Biochemist: A histidine sits midway along the helix that this nanobody is modelled to grip. The target is CRISPR-associated endoribonuclease Cas2 2, and both chains are numbered sequentially, without an antibody scheme.

Target: MVRLVITYDIRKDKIRNKLFRLLERYGAWKQYSVFELEINPVHKVELFHSIADLIEDTDRVRIYDLCERCQGKITELGEVSPDKMQVVI

Starting nanobody: QVQLVESGGGLVQPGGSLRLSCAASGFTLSDYKNAWFRQAPGKEREGVSWLLGSNGFTTYVDSVKDRFTISRHNANNTVYLQMNMLKPEDTAIYYCAAVPRSVVSPYAPAYQYWGQGTQVTVSS

A model of the two together, with the target as the first chain:
Amino acid sequence: MVRLVITYDIRKDKIRNKLFRLLERYGAWKQYSVFELEINPVHKVELFHSIADLIEDTDRVRIYDLCERCQGKITELGEVSPDKMQVVI
Amino acid sequence: QVQLVESGGGLVQPGGSLRLSCAASGFTLSDYKNAWFRQAPGKEREGVSWLLGSNGFTTYVDSVKDRFTISRHNANNTVYLQMNMLKPEDTAIYYCAAVPRSVVSPYAPAYQYWGQGTQVTVSS
Repeated sequence: MVRLVITYDIRKDKIRNKLFRLLERYGAWKQYSVFELEINPVHKVELFHSIADLIEDTDRVRIYDLCERCQGKITELGEVSPDKMQVVI
Repeated sequence: QVQLVESGGGLVQPGGSLRLSCAASGFTLSDYKNAWFRQAPGKEREGVSWLLGSNGFTTYVDSVKDRFTISRHNANNTVYLQMNMLKPEDTAIYYCAAVPRSVVSPYAPAYQYWGQGTQVTVSS
């Protein structure tokens, strides 16, 4: 498993909404245009293919592999980002 | 009439470099997703690198990232794999492949056109 931070700047609302829905399947929305997710290497390749197929040449997506040690150094200021595990049935 | 022909394989020492070429005829490579796969003895064919868009979006498996570079020269209808810092684990038959852009899967069973393969051997 690897931890990814995905940031994006997408021009068209339709494409941005599709990207949002794609990323929700894998991880947690943290703030506008930022997701964090855990993924195995095989699914990482699939995700990259899906992102590449969706976005246009003028769109921007930056993806950071976050090592385990670096995960313990994340600092949040202001309003704390939501976690995805808040499911109430 | 549709063909992919690989070349540039061979025997190389660890740490060495090779450049593989894949010339396409009967179709335009840039209309397709292009990929390199490899198959080591006793193993399944695995994807190595992909060229996904007309603007050159590329991705790699982690084991070759920063050592291998996929590229395409549209005027020659040819895709390349530059392989640097080669390791014995990179020893395999390397295949060029193409699939219509509508296909999302990165895996070998989804790919439509295949070359015959070129052997790369990394050994001292």

What surrounds that histidine?

Structural biologist: The target's H49 shares its helix with nonpolar V42, V45, F48 and A52 and charged K44, E46 and D53. I55 and D57 follow in a loop. Every structure and binding effect here is a computational judgment of a predicted interface, and none is measured. Each trial starts from the best design so far, the incumbent.

Biochemist: The first trial is P106K, in the binder's CDR3, where proline rests against the target's V45, E46 and H49. True or false: it weakens binding.

Structural biologist: True, binding is predicted to weaken, and no reliable complex emerges. Lysine might pair with E46, but it probably loses the compact fit and backbone restraint of proline.

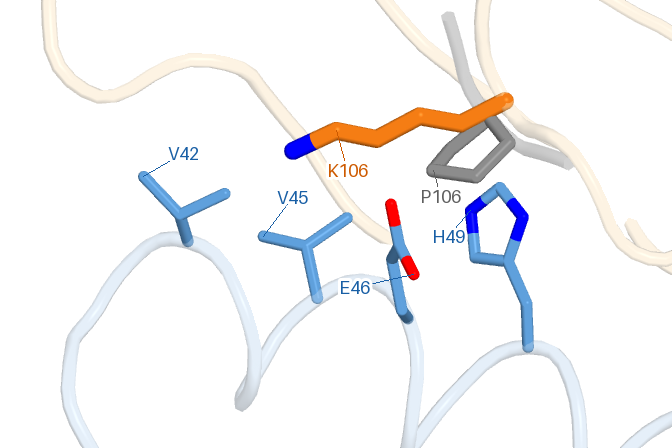
P106K beside the target's V42, V45, E46 and H49, with the old side chain gray, the new one orange and target residues blue. These views use one predicted model apiece and draw its polar contacts as dashes; the discussion ignores those that don't recur across predictions.

Biochemist: In CDR2, the binder's F57 lies against the target's A52 and I55. Does F57I improve recognition?

Structural biologist: No, predicted recognition is about the same. Isoleucine covers both residues, so a ring seems dispensable. The binder's N55 gains hydrogen bonds to their backbone but loses its packing against the target's D57. The incumbent stays.

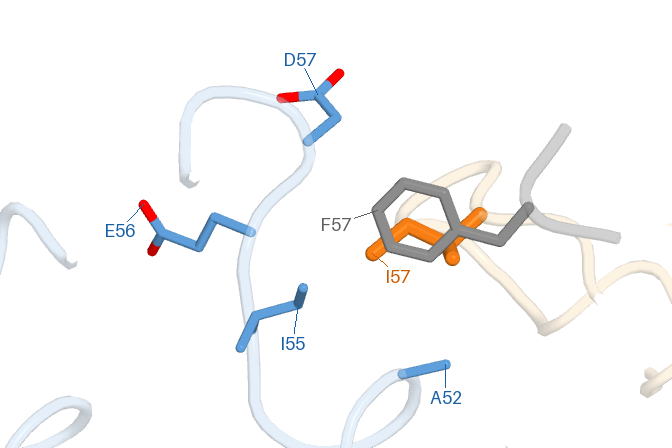
F57I with the target's A52, I55, E56 and D57.

Biochemist: The binder's R101, in CDR3, only grazes the target's D53. Does R101P reduce the hold?

Structural biologist: No, the modelled hold hardly changes. Proline is equally peripheral, suggesting that the arginine's charge contributes little. The binder's N55 gains those same backbone bonds and its V104 settles against the target's H49, but the swap is not kept.

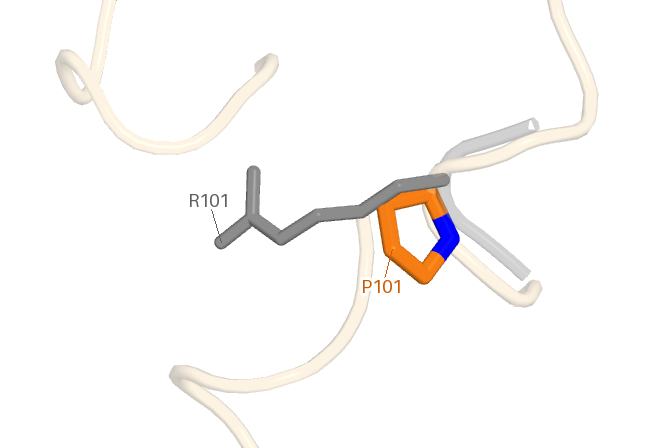
R101P, with no target residue close enough to draw.

Biochemist: Next come L52H, V104I and Y107V together. The binder's L52, in CDR2, contacts the target's H49 and A52. Its V104 brushes the target's H49, S50 and D53, while its Y107 leans on V42 and E46 and hydrogen-bonds to the latter. True or false: binding weakens.

Structural biologist: True, by prediction, and the binder's placement becomes uncertain. Burying a polar histidine or losing the bond to E46 could each hurt, but the swaps cannot be separated.

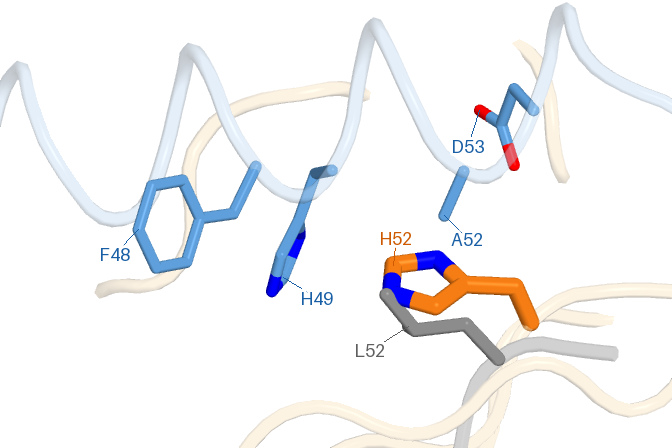
L52H with the target's F48, H49, A52 and D53.

Biochemist: V104G removes the CDR3 side chain that skims the target's H49, S50 and D53. Does recognition improve?

Structural biologist: No, computed recognition is essentially unaffected. Glycine still lightly touches H49 and D53, so valine probably supplies little. The incumbent stands.

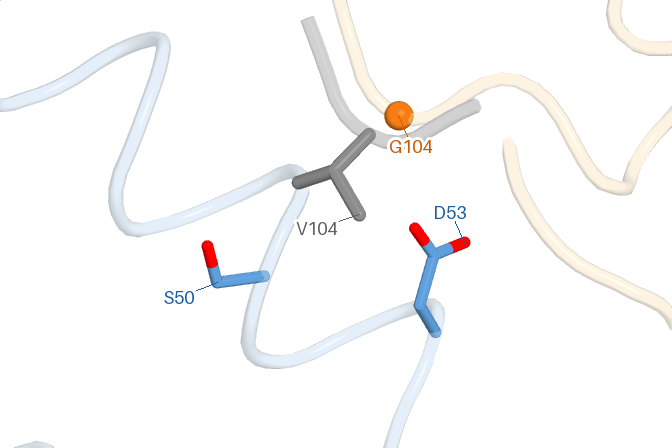
V104G with the target's S50 and D53.

Biochemist: L52G removes the binder's leucine from against the target's H49 and A52. Does that reduce the hold?

Structural biologist: Yes, the predicted hold is reduced, with no dependable pose. Glycine presumably leaves a gap over the helix and loosens CDR2.

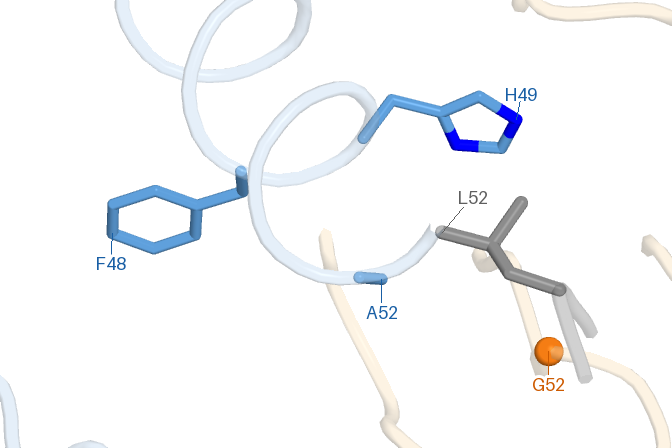
L52G with the target's F48, H49 and A52.

Biochemist: The binder's K33, in CDR1, forms a salt bridge with the target's D53. True or false: K33Y makes a weaker binder.

Structural biologist: True, it is expected to be weaker, and its docking is unresolved. Tyrosine can donate a hydrogen bond, but lacks the positive charge that likely matters here.

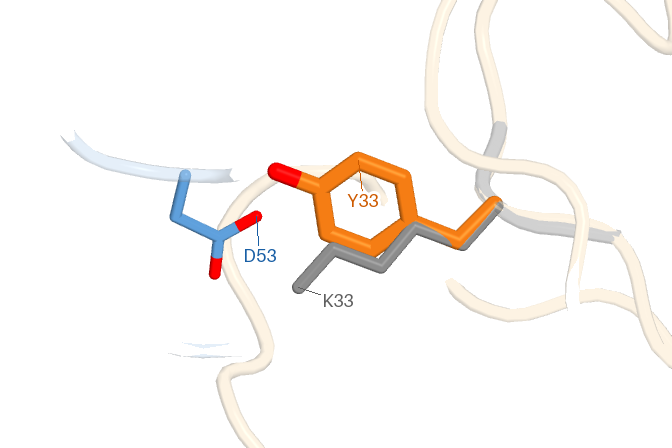
K33Y near the target's D53, with the variant laid onto the earlier design's pose.

Biochemist: Now take D31S, K33R and V104T. The binder's D31, in CDR1, has no steady target contact, its K33 pairs with the target's D53, and its V104 sits at the fringe. Does recognition improve?

Structural biologist: No, predicted recognition worsens, leaving no trustworthy arrangement. Arginine keeps the charge, and its bulkier tip may fit poorly, but either companion swap could be responsible.

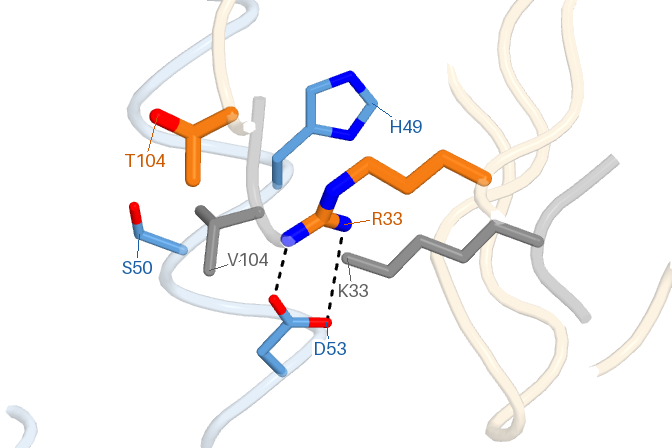
K33R and V104T with the target's H49, S50 and D53.

Biochemist: K33H, W50T and T59N arrive together. Besides the lysine that pairs with the target's D53, they replace two CDR2 residues: W50, which covers the target's V45 and H49, and T59, which just reaches its F48 and H49. Is the hold reduced?

Structural biologist: Yes, the computed hold drops, and the complex is poorly defined. Histidine is mostly uncharged and threonine offers far less surface than tryptophan. Both are plausible causes, though no swap is isolated.

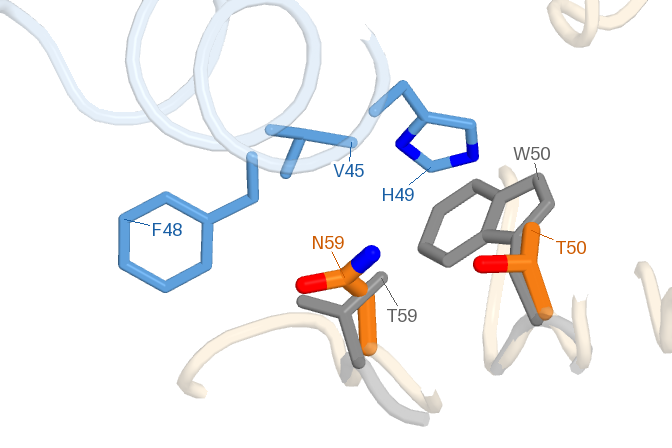
T59N and W50T near the target's V45, F48 and H49, with the variant laid onto the earlier design's pose.

Biochemist: Consider F57Y, P106T and Y107L. The binder's F57 meets the target's A52 and I55, its P106 meets V45, E46 and H49, and its Y107 meets V42 and E46. True or false: the set weakens binding.

Structural biologist: True, the prediction is weaker binding without a convincing pose. Leucine's side chain cannot hydrogen-bond to E46, and threonine may relax the loop, but the blame cannot be assigned.

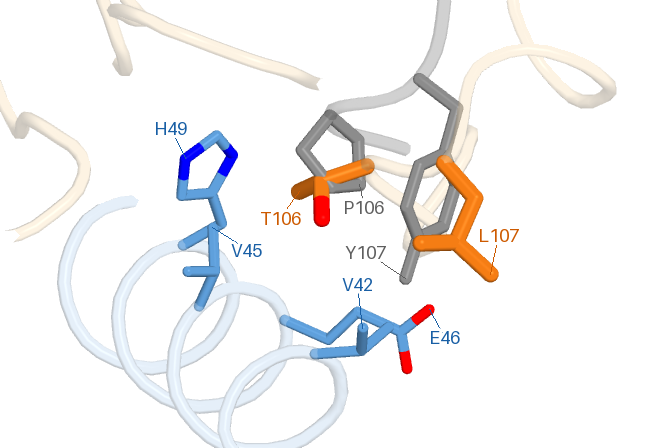
P106T and Y107L with the target's V42, V45, E46 and H49.

Biochemist: V104L changes the binder's valine at the edge of the target's H49, S50 and D53. Does it improve recognition?

Structural biologist: No, modelled recognition worsens, and the binder finds no settled position. Since glycine is tolerated, a larger nonpolar group may crowd this polar patch.

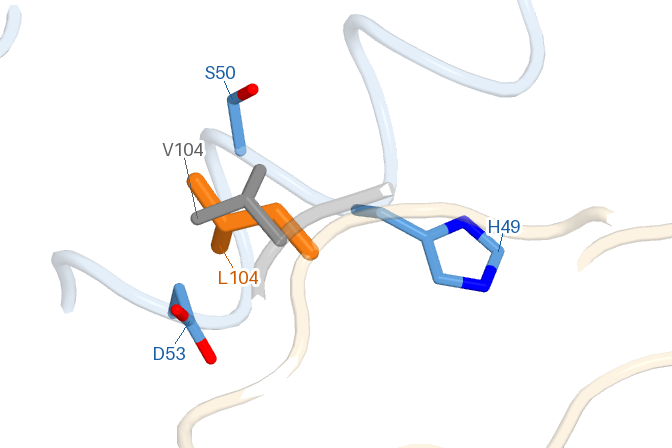
V104L with the target's H49, S50 and D53.

Biochemist: K33E reverses the charge on the binder's side of the salt bridge with the target's D53. Does it reduce the hold?

Structural biologist: Yes, the expected hold is weaker, with no credible complex. Two carboxylates would repel each other. Together with K33Y, this suggests that the salt bridge is an anchor.

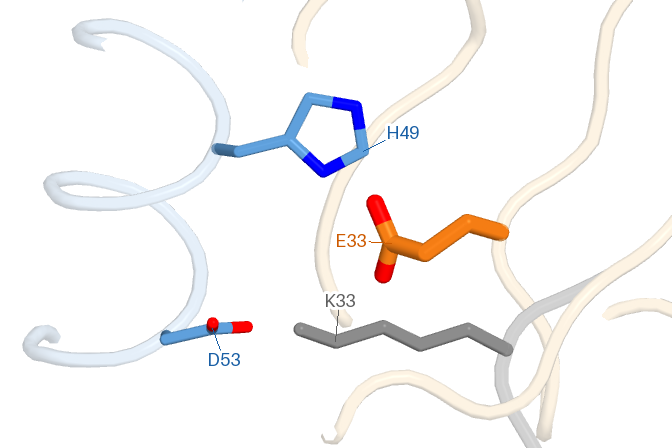
K33E with the target's H49 and D53.

Biochemist: F57H puts a different ring where the binder's phenylalanine contacts the target's A52 and I55. True or false: binding weakens.

Structural biologist: True, predicted binding falls and the pose is in doubt. Isoleucine is tolerated and polar histidine is not, so nonpolar character probably matters more than aromaticity.

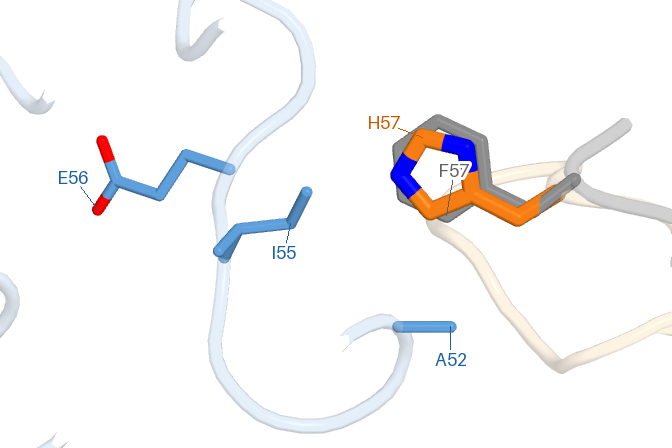
F57H with the target's A52, I55 and E56.

Biochemist: What about S30D, K33R and L52I? The binder's S30, in CDR1, makes no lasting contact, its K33 pairs with the target's D53, and its L52 touches the target's H49 and A52. Does recognition improve?

Structural biologist: No, computed recognition worsens, and no clear binding mode remains. Both sets containing K33R lose ground, which casts suspicion on arginine without isolating it. Isoleucine's different branching or the added negative charge could also matter.

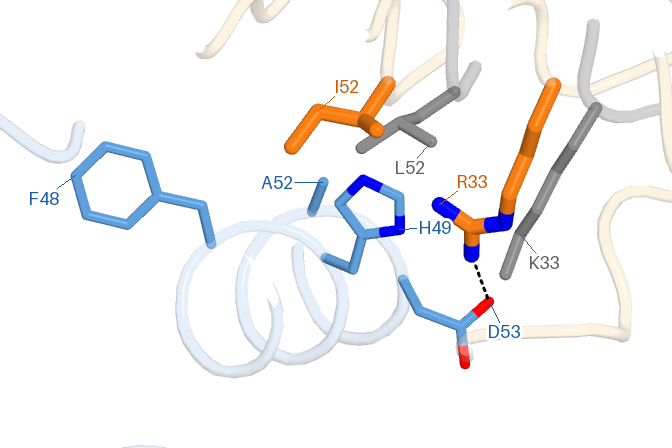
L52I and K33R with the target's F48, H49, A52 and D53.

Biochemist: Y107H changes the CDR3 tyrosine that rests on the target's V42 and E46 and hydrogen-bonds to E46. Does it reduce the hold?

Structural biologist: No, the predicted hold becomes firmer, and this is the new incumbent. Histidine keeps both the bond and the packing with E46 while giving up V42. A smaller polar ring may suit the glutamate better, though the contacts alone don't explain the gain.

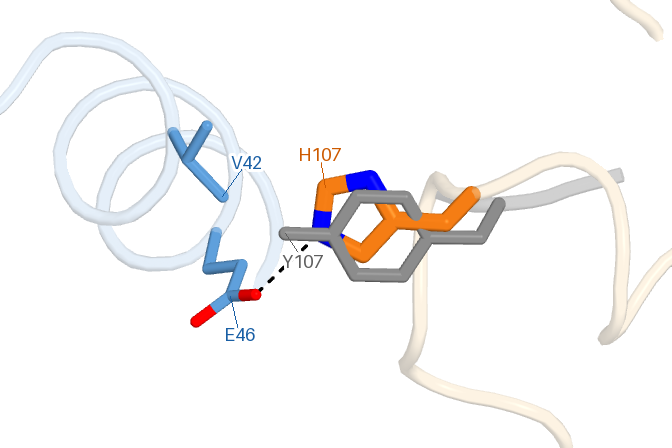
Y107H with the target's V42 and E46.

Biochemist: With the binder's H107 in place, T59I alters the CDR2 threonine that only just reaches the target's F48 and H49. True or false: it makes a weaker binder.

Structural biologist: False, it is predicted to bind far more strongly, and becomes the incumbent. Isoleucine now nestles against both rings. It keeps threonine's branched shape but trades the hydroxyl for a longer hydrocarbon arm, which likely buries more nonpolar surface.

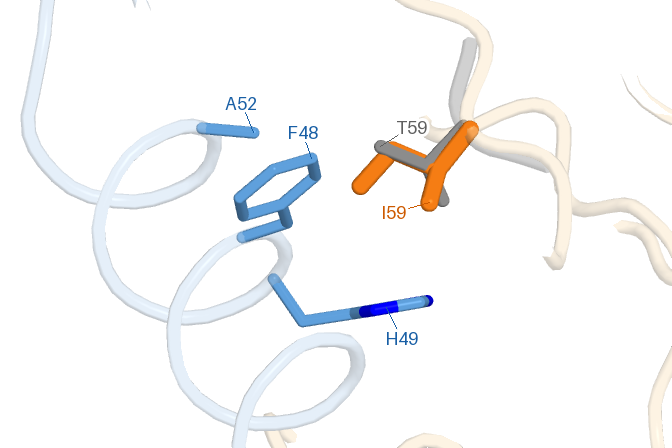
T59I with the target's F48, H49 and A52.

Biochemist: Onto that go G53R, S54P and V104T. The binder's G53 and S54, in CDR2, have no steady target contacts, and its V104 brushes the target's H49, S50 and D53. Does recognition improve?

Structural biologist: Yes, predicted recognition improves, and all three are kept. The binder's R53 forms a salt bridge with the target's D57 and hydrogen-bonds to the backbone of its A52 and I55. The binder's N55 regains a hydrogen bond to that aspartate, and P54 stays clear of the target, perhaps stiffening the loop. The binder's T104 lies against the target's H49 and D53 and hydrogen-bonds to D53. These polar groups seem well matched to the acidic end of the site, but no single swap earns the credit, and V104T also appears in an earlier losing set.

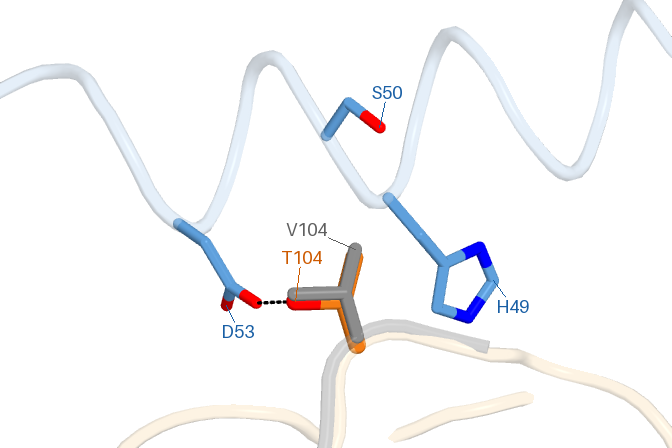
V104T with the target's H49, S50 and D53.

Biochemist: Which design is best overall?

Structural biologist: This incumbent, carrying G53R, S54P, T59I, V104T and Y107H. It has a confidently modelled interface and is predicted to bind far better than the start.

Final nanobody: QVQLVESGGGLVQPGGSLRLSCAASGFTLSDYKNAWFRQAPGKEREGVSWLLRPNGFTIYVDSVKDRFTISRHNANNTVYLQMNMLKPEDTAIYYCAAVPRSVTSPHAPAYQYWGQGTQVTVSS

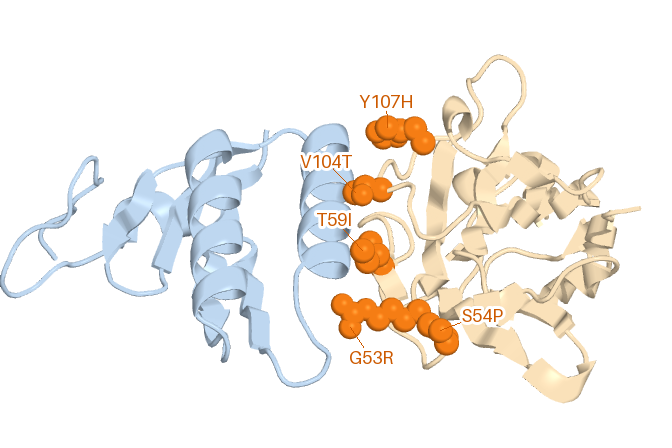
The whole final complex, with the target pale blue, the binder pale orange and side chains that differ from the start as orange spheres.

Biochemist: So what does this target want from a binder?

Structural biologist: The predictions favor a nonpolar cover over the target's H49 and its neighbors V45, F48, A52 and I55. The binder supplies it with W50, L52, I59, P106 and a hydrophobic residue at 57, with isoleucine at 59 the clearest single gain.

Around that cover, they favor partners for the target's acids: the binder's K33 and a small polar T104 for D53, its H107 for E46, and its R53 and N55 for D57. Support for R53 and T104 comes only from a combined trial. The binder's framework D62 pairs with the target's K44 but also lies near the like-charged D65, and no trial tests it.

In the binder, the predictions argue against losing the lysine at 33, stripping the side chain from 52, and placing histidine at 57, leucine at 104 or lysine at 106.